Substitutions in a minibinder against an HPt domain

The binder covered a mostly helical surface of its target, an HPt domain-containing protein from Alphaproteobacteria (the sequence may be a single domain of it). This surface had a hydrophobic middle of valine, leucine and phenylalanine, with glutamates along one edge and a stretch bearing glycine, leucine and asparagine alongside. The 93-residue minibinder lay across it mainly with its β-strands.

Target sequence: MHEEVGDEALGEVLELFTSEVDEGLARLAQASSPKAIAAEFHFLKGAALNLGLDEVARLCAQGETGALAGRPSEAERLAITEMFPACCAELRAQWRTRLGQR

Starting binder: PTVTVSITKNDDGEYEATINIDGEELTFTDDVRAKKSPKTGNILYIKERYDPDTGLPLIPMSVLYDPKEKTYVAMIRRDDEPIEAYNAEPENQ

The predicted pose of the binder on its target:
Amino acid sequence: MHEEVGDEALGEVLELFTSEVDEGLARLAQASSPKAIAAEFHFLKGAALNLGLDEVARLCAQGETGALAGRPSEAERLAITEMFPACCAELRAQWRTRLGQR
Amino acid sequence: PTVTVSITKNDDGEYEATINIDGEELTFTDDVRAKKSPKTGNILYIKERYDPDTGLPLIPMSVLYDPKEKTYVAMIRRDDEPIEAYNAEPENQ
């Protein structure tokens, strides 16, 4: 039966994405140049979109755009630093239920 | 559905990936990141496809590869729909 993705595989994907998110947020917090800030927002945007976290992705895009314009802001970083890990934890808790385990 | 995955490395060392879901081919290139799980040795390939005009992804995709079983799990998201996850096989082994 190849129609259902197993809980272990889904859990592993989420664990790896969570690790990527935590590392990206740490790099963003330490980034000091607009170029570095934009690069980390770009990375975090891709992770958020892969996880279906549209509001987080929108904030990352906003932060990326601002940094590329030479006007980085702390507002987007502070917001996603709280939102992104909380959303990831919620996904990990609810993943089995959302995919219709039967 | 019948789902296959092909991941190839081009001459520049960049990964290219194609996910085929019942004949629908989703191809993406550039900025492929690979992350190896220290626990399992499985490899997560993260592909970011962005609309070049908006900077937003058209179809977010990721693929988990099990090198021992030589099987894939493909995850994609279409617009505002839930994340789709599929067990997949190699396209040409």

Nothing here was measured: the structures and all effects on binding came from a structure prediction model and are, presumably, reasonable guesses. Each variant was made from, and compared with, the best design up to that point, called the parent.

1. K39L replaced a binder loop lysine that formed a salt bridge with target Glu15. The substitution was predicted to weaken binding. The variant could not be placed on the target with confidence, so its contacts were unknown, but losing a positive charge beside the acidic edge was a plausible cause.

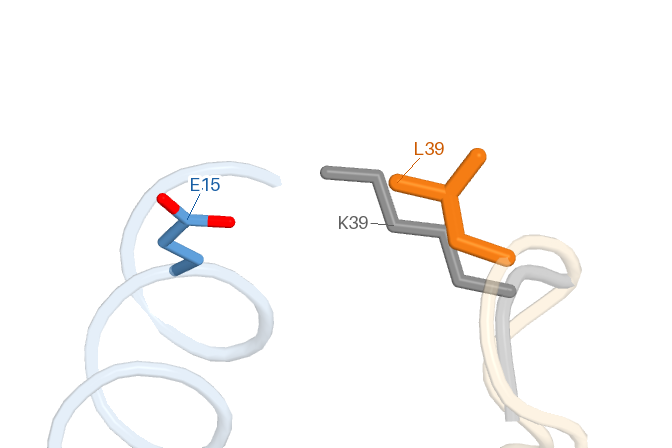
K39L beside target Glu15, with the old side chain in gray, the new one in orange and target residues in blue. These views use one predicted model apiece and draw its polar contacts as dashes; the text follows the consensus of the predictions, so the two can differ.

2. In the binder's fifth strand, Leu44 rested on target Val13, Leu16 and Phe17, and L44R made it an arginine. This was predicted to be very harmful. No reliable binding arrangement emerged. Burying a long, charged side chain against hydrophobic residues would probably cost both fit and hydration.

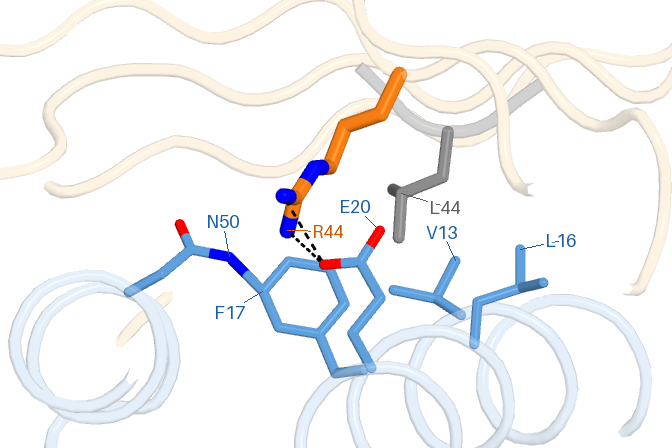
L44R with target Val13, Leu16, Phe17, Glu20 and Asn50.

3. P1S changed the binder's first residue, a proline with no lasting contact with the target. It was predicted to strengthen binding, and the variant became the parent. Ser1 lay against target His2, perhaps because a more flexible, polar chain end could settle beside the target's own N-terminus.

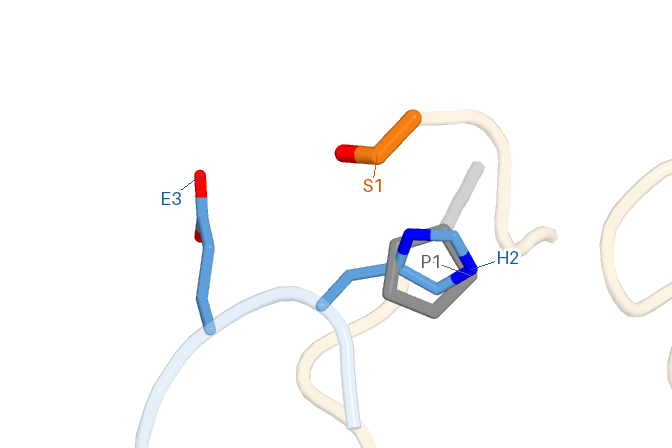
P1S near target His2 and Glu3, with the old binder superimposed on the new pose.

4. Binder Leu64, in the sixth strand, touched target Ala9, Glu12 and Val13 before the substitution L64R. Binding was predicted to weaken greatly, and the model found no convincing placement. Although arginine might have paired with target Glu12, the small nonpolar residues beside it probably needed a compact hydrophobic partner.

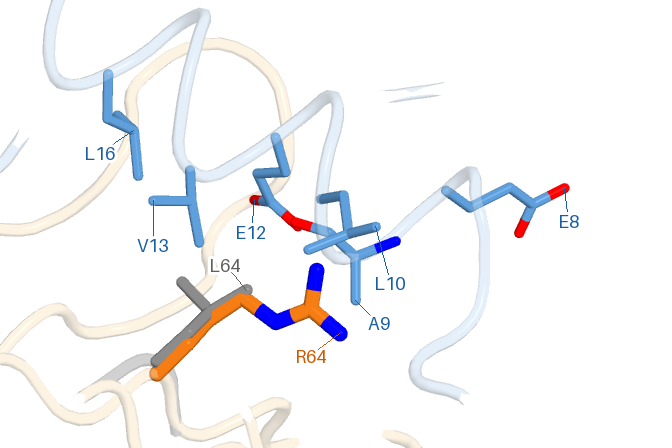
L64R superimposed on the parent's pose, with target Glu8, Ala9, Leu10, Glu12, Val13 and Leu16.

5. L44F put an aromatic ring in place of the binder leucine that met target Val13, Leu16 and Phe17. The prediction was for much weaker binding, with the binder's position left uncertain. Together with L44R, this suggested that the site depended on leucine's size and shape, and that being hydrophobic was not enough.

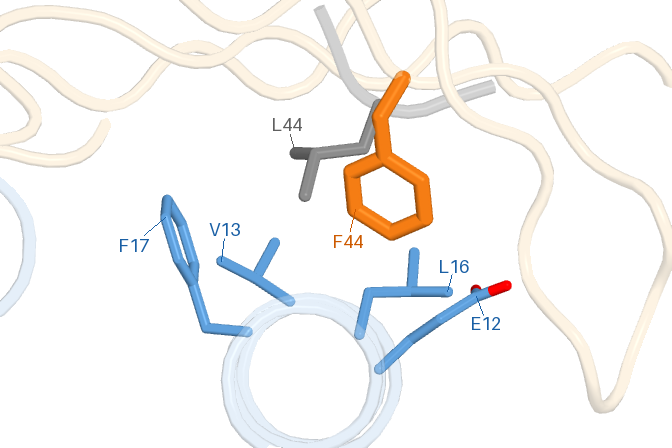
L44F superimposed on the parent's pose, with target Glu12, Val13, Leu16 and Phe17.

6. R33L replaced an arginine in the binder's fourth strand that formed a salt bridge with target Glu20 and leaned on target Phe43. It was predicted to be strongly harmful. Leu33 only grazed Glu20, and binder Lys35 lost its contact with target Leu16 and its hydrogen bond to target Ser19. Leucine apparently lacked both the charge and the reach needed here.

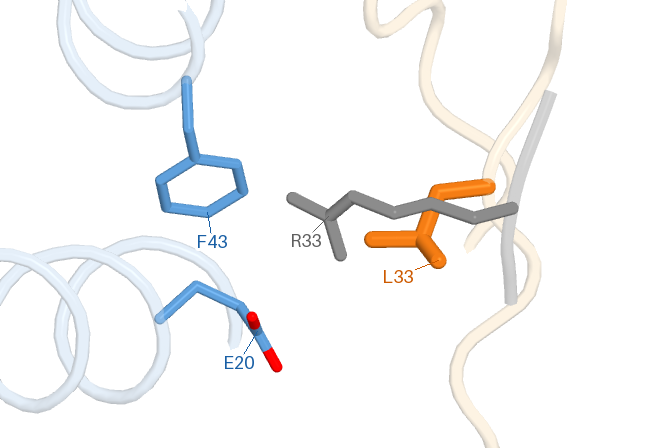
R33L with target Glu20 and Phe43.

7. Pro60, in the binder's sixth strand, sat against target Leu49 and Asn50, and P60A changed it to alanine. This was predicted to strengthen binding greatly, so the variant carrying P1S/P60A became the parent. Ala60 touched only Asn50, but binder Glu48 gained a hydrogen bond to that residue, and binder Arg77 gained one to the backbone of target Leu49. Proline fits poorly in most strands, and removing its ring may have let the surrounding side chains seat better.

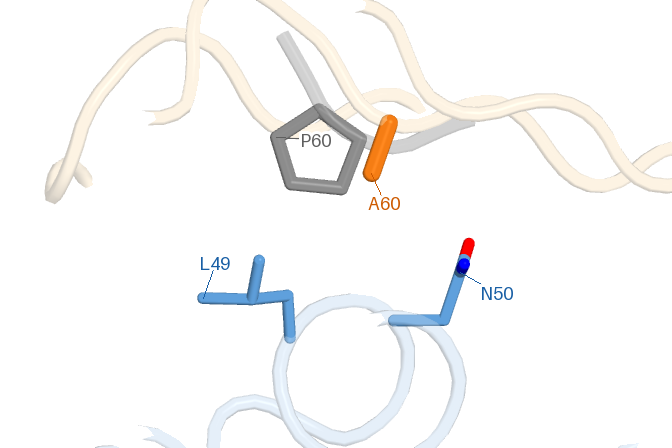
P60A with target Leu49 and Asn50.

8. M75Q exchanged a methionine in the binder's seventh strand, in contact with target Leu10, Val13 and Trp95, for glutamine. The substitution was predicted to be harmful. Gln75 kept only Leu10. Binder Val73 picked up target Ala9, but binder Lys39, Ala60 and Ile83 lost their contacts with target Glu15, Asn50 and Leu99, respectively. A polar amide was likely a poor match for this hydrophobic patch.

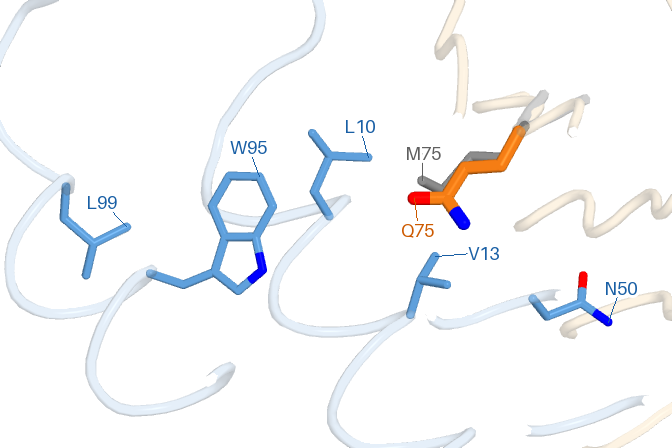
M75Q with target Leu10, Val13, Asn50, Trp95 and Leu99.

9. Binder Ile46 lay in the fifth strand against target Phe17 and Glu20. Replacing it, in I46M, was predicted to weaken binding. Met46 touched the same residues, while the salt bridge from binder Arg33 to target Glu20 disappeared. The longer, more flexible side chain may have disturbed that neighbouring pair.

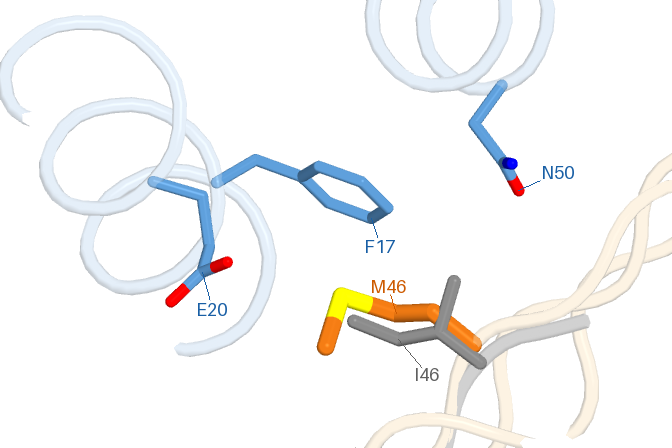
I46M with target Phe17, Glu20 and Asn50.

10. L64I moved the branch point of the binder side chain that covered target Ala9, Glu12 and Val13. Weaker binding was predicted. Ile64 no longer reached Ala9, which binder Val73 now touched, and binder Met75 lost target Trp95. Staying hydrophobic seemed to cost less than introducing arginine, but leucine's shape apparently mattered too.

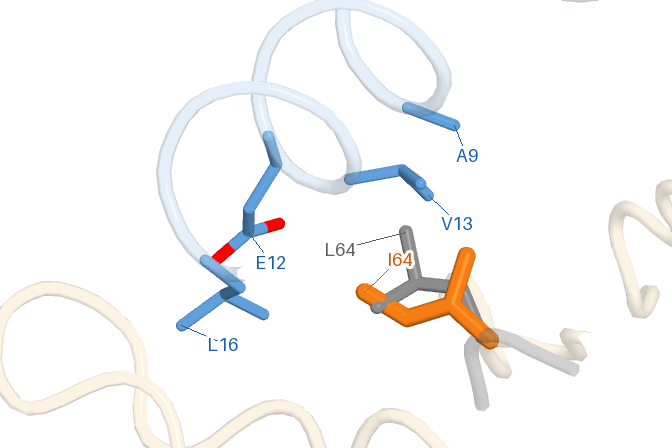
L64I with target Ala9, Glu12, Val13 and Leu16.

11. P67V altered a binder loop proline that had no consistent partner on the target. It was predicted to leave binding about the same, and the parent was kept. Val67 also stayed clear of the target, which probably explained the result. A hydrogen bond appeared between binder Ser1 and target His2 without evident benefit.

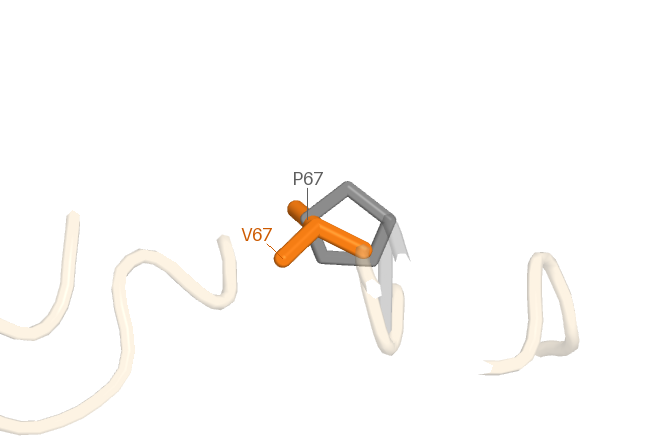
P67V, with no target residue close enough to be drawn.

12. L56E placed a negative charge at binder Leu56, a loop residue without regular target contact. The substitution was predicted to be harmless but no help, and it was not carried forward. Glu56 found no steady partner, although the hydrogen bond from binder Ser1 to target His2 appeared again. The charge was presumably too far from the target to matter.

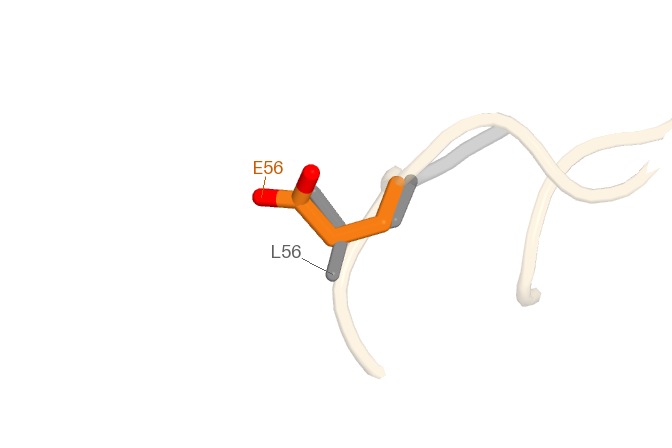
L56E, with no target residue near enough to show.

13. Glu48, in the binder's fifth strand, lay over target Gly46 and hydrogen-bonded to target Asn50, and E48D shortened it by one carbon. This was predicted to weaken binding sharply. Asp48 only brushed target Gly46 and Leu49, and binder Ser62 now bonded to Asn50. Binder Tyr50 and Met75 lost target His42 and Trp95, respectively, and binder Arg33 came near the like charge of target Arg27. Since the negative charge was retained, lost reach was the likely problem.

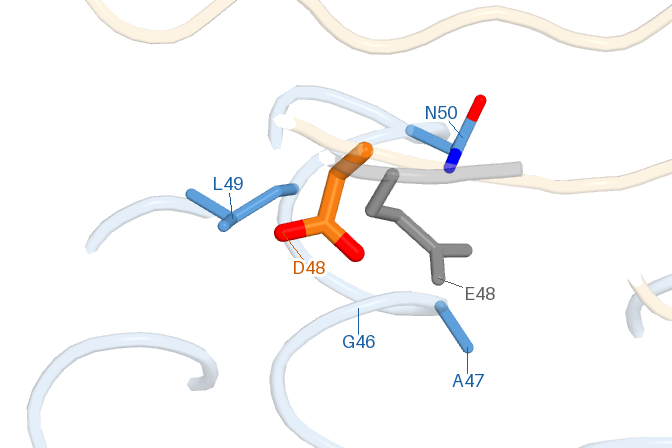
E48D with target Gly46, Ala47, Leu49 and Asn50.

14. E48H swapped the same binder glutamate, the partner of target Gly46 and Asn50, for histidine. It was predicted to be very harmful. His48 contacted target His42, Gly46 and Leu49, while binder Tyr50 shifted from target His42 to target Ala61. Target Asn50 bonded instead to binder Ser62 and the backbone of binder Met61. Both substitutions at this position suggested that other contacts could not make up for glutamate's bond to Asn50 and its fit beside Tyr50.

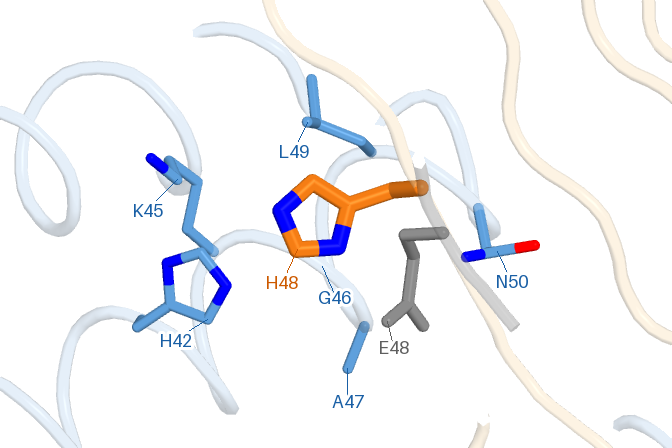
E48H with target His42, Lys45, Gly46, Ala47, Leu49 and Asn50.

15. Y50R replaced a tyrosine in the binder's fifth strand that lay across target His42, Lys45 and Leu49. A large loss of binding strength was predicted. Arg50 made only glancing contact with Leu49. Binder Lys35, Glu48 and Pro57 lost their interactions with target Leu16, Asn50 and Leu49, respectively, and binder Arg33 approached the like-charged target Arg27. New contacts from binder Leu58 to target Leu49 and from binder Ser62 to target Asn50 did not compensate. The ring had probably supplied a flat packing surface that a flexible, positive side chain near target Lys45 could not.

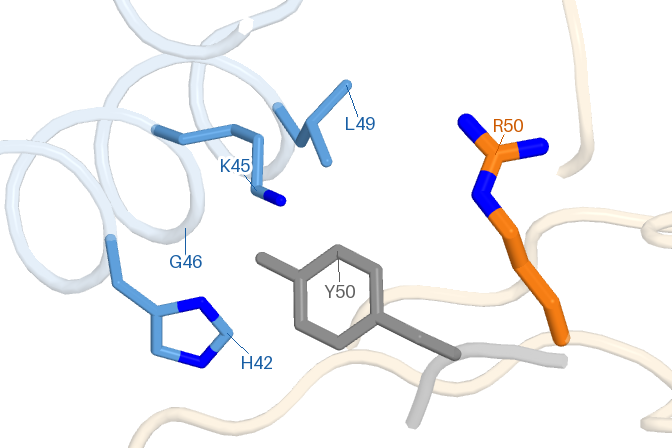
Y50R with target His42, Lys45, Gly46 and Leu49.

16. Binder Met61, in the sixth strand, only skimmed target Asn50 before the substitution M61L. The change was predicted to be harmful. Leu61 touched Asn50 just as lightly, so its own contacts did not explain the outcome. Elsewhere, binder Val73 gained target Ala9 and Leu10, and binder Ile83 gained target Gly52, while binder Lys39, Met75 and Arg77 lost target Glu15, Trp95 and Leu49, respectively. The sheet may have shifted on the target.

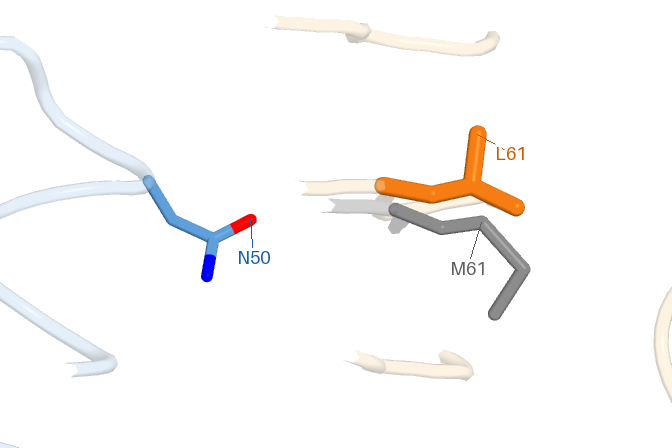
M61L with target Asn50.

The best design overall was P1S/P60A, from variant 7. It was predicted to bind far more strongly than the starting binder, and its interface was modelled with confidence.

Final binder: STVTVSITKNDDGEYEATINIDGEELTFTDDVRAKKSPKTGNILYIKERYDPDTGLPLIAMSVLYDPKEKTYVAMIRRDDEPIEAYNAEPENQ

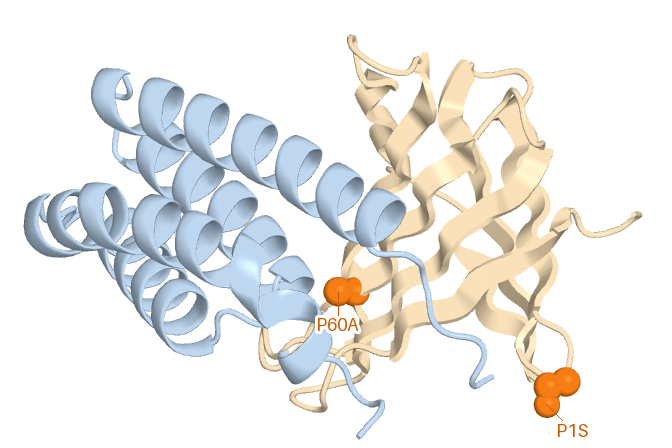
The whole final complex, with the target in pale blue, the binder in pale orange and the side chains changed by P1S/P60A as orange spheres.

Over the target's hydrophobic middle, the predictions favored closely fitted nonpolar side chains: binder Leu44 on target Val13, Leu16 and Phe17, binder Ile46 on target Phe17, binder Leu64 on target Ala9 and Val13, and binder Met75 on target Leu10, Val13 and Trp95. Along the acidic edge they favored long, positive side chains, with binder Arg33 and Lys39 pairing with target Glu20 and Glu15. Binder Lys35 also formed salt bridges there, and binder Ser37, Thr40 and Asn42 hydrogen-bonded to target Glu12, although these positions were not varied.

Against the target stretch from His42 to Asn50, the predictions favored a binder with glutamate's full reach at position 48, an aromatic ring at 50 and alanine rather than proline at 60. They also preferred methionine to leucine at binder position 61, and serine to proline at position 1, although Ser1 had no steady target contact in the final complex. They disfavored charged or polar groups in the hydrophobic middle, the removal of salt bridges, and even conservative changes of length or branching at the interface. The loop substitutions away from the target, at binder positions 56 and 67, were predicted to make little difference.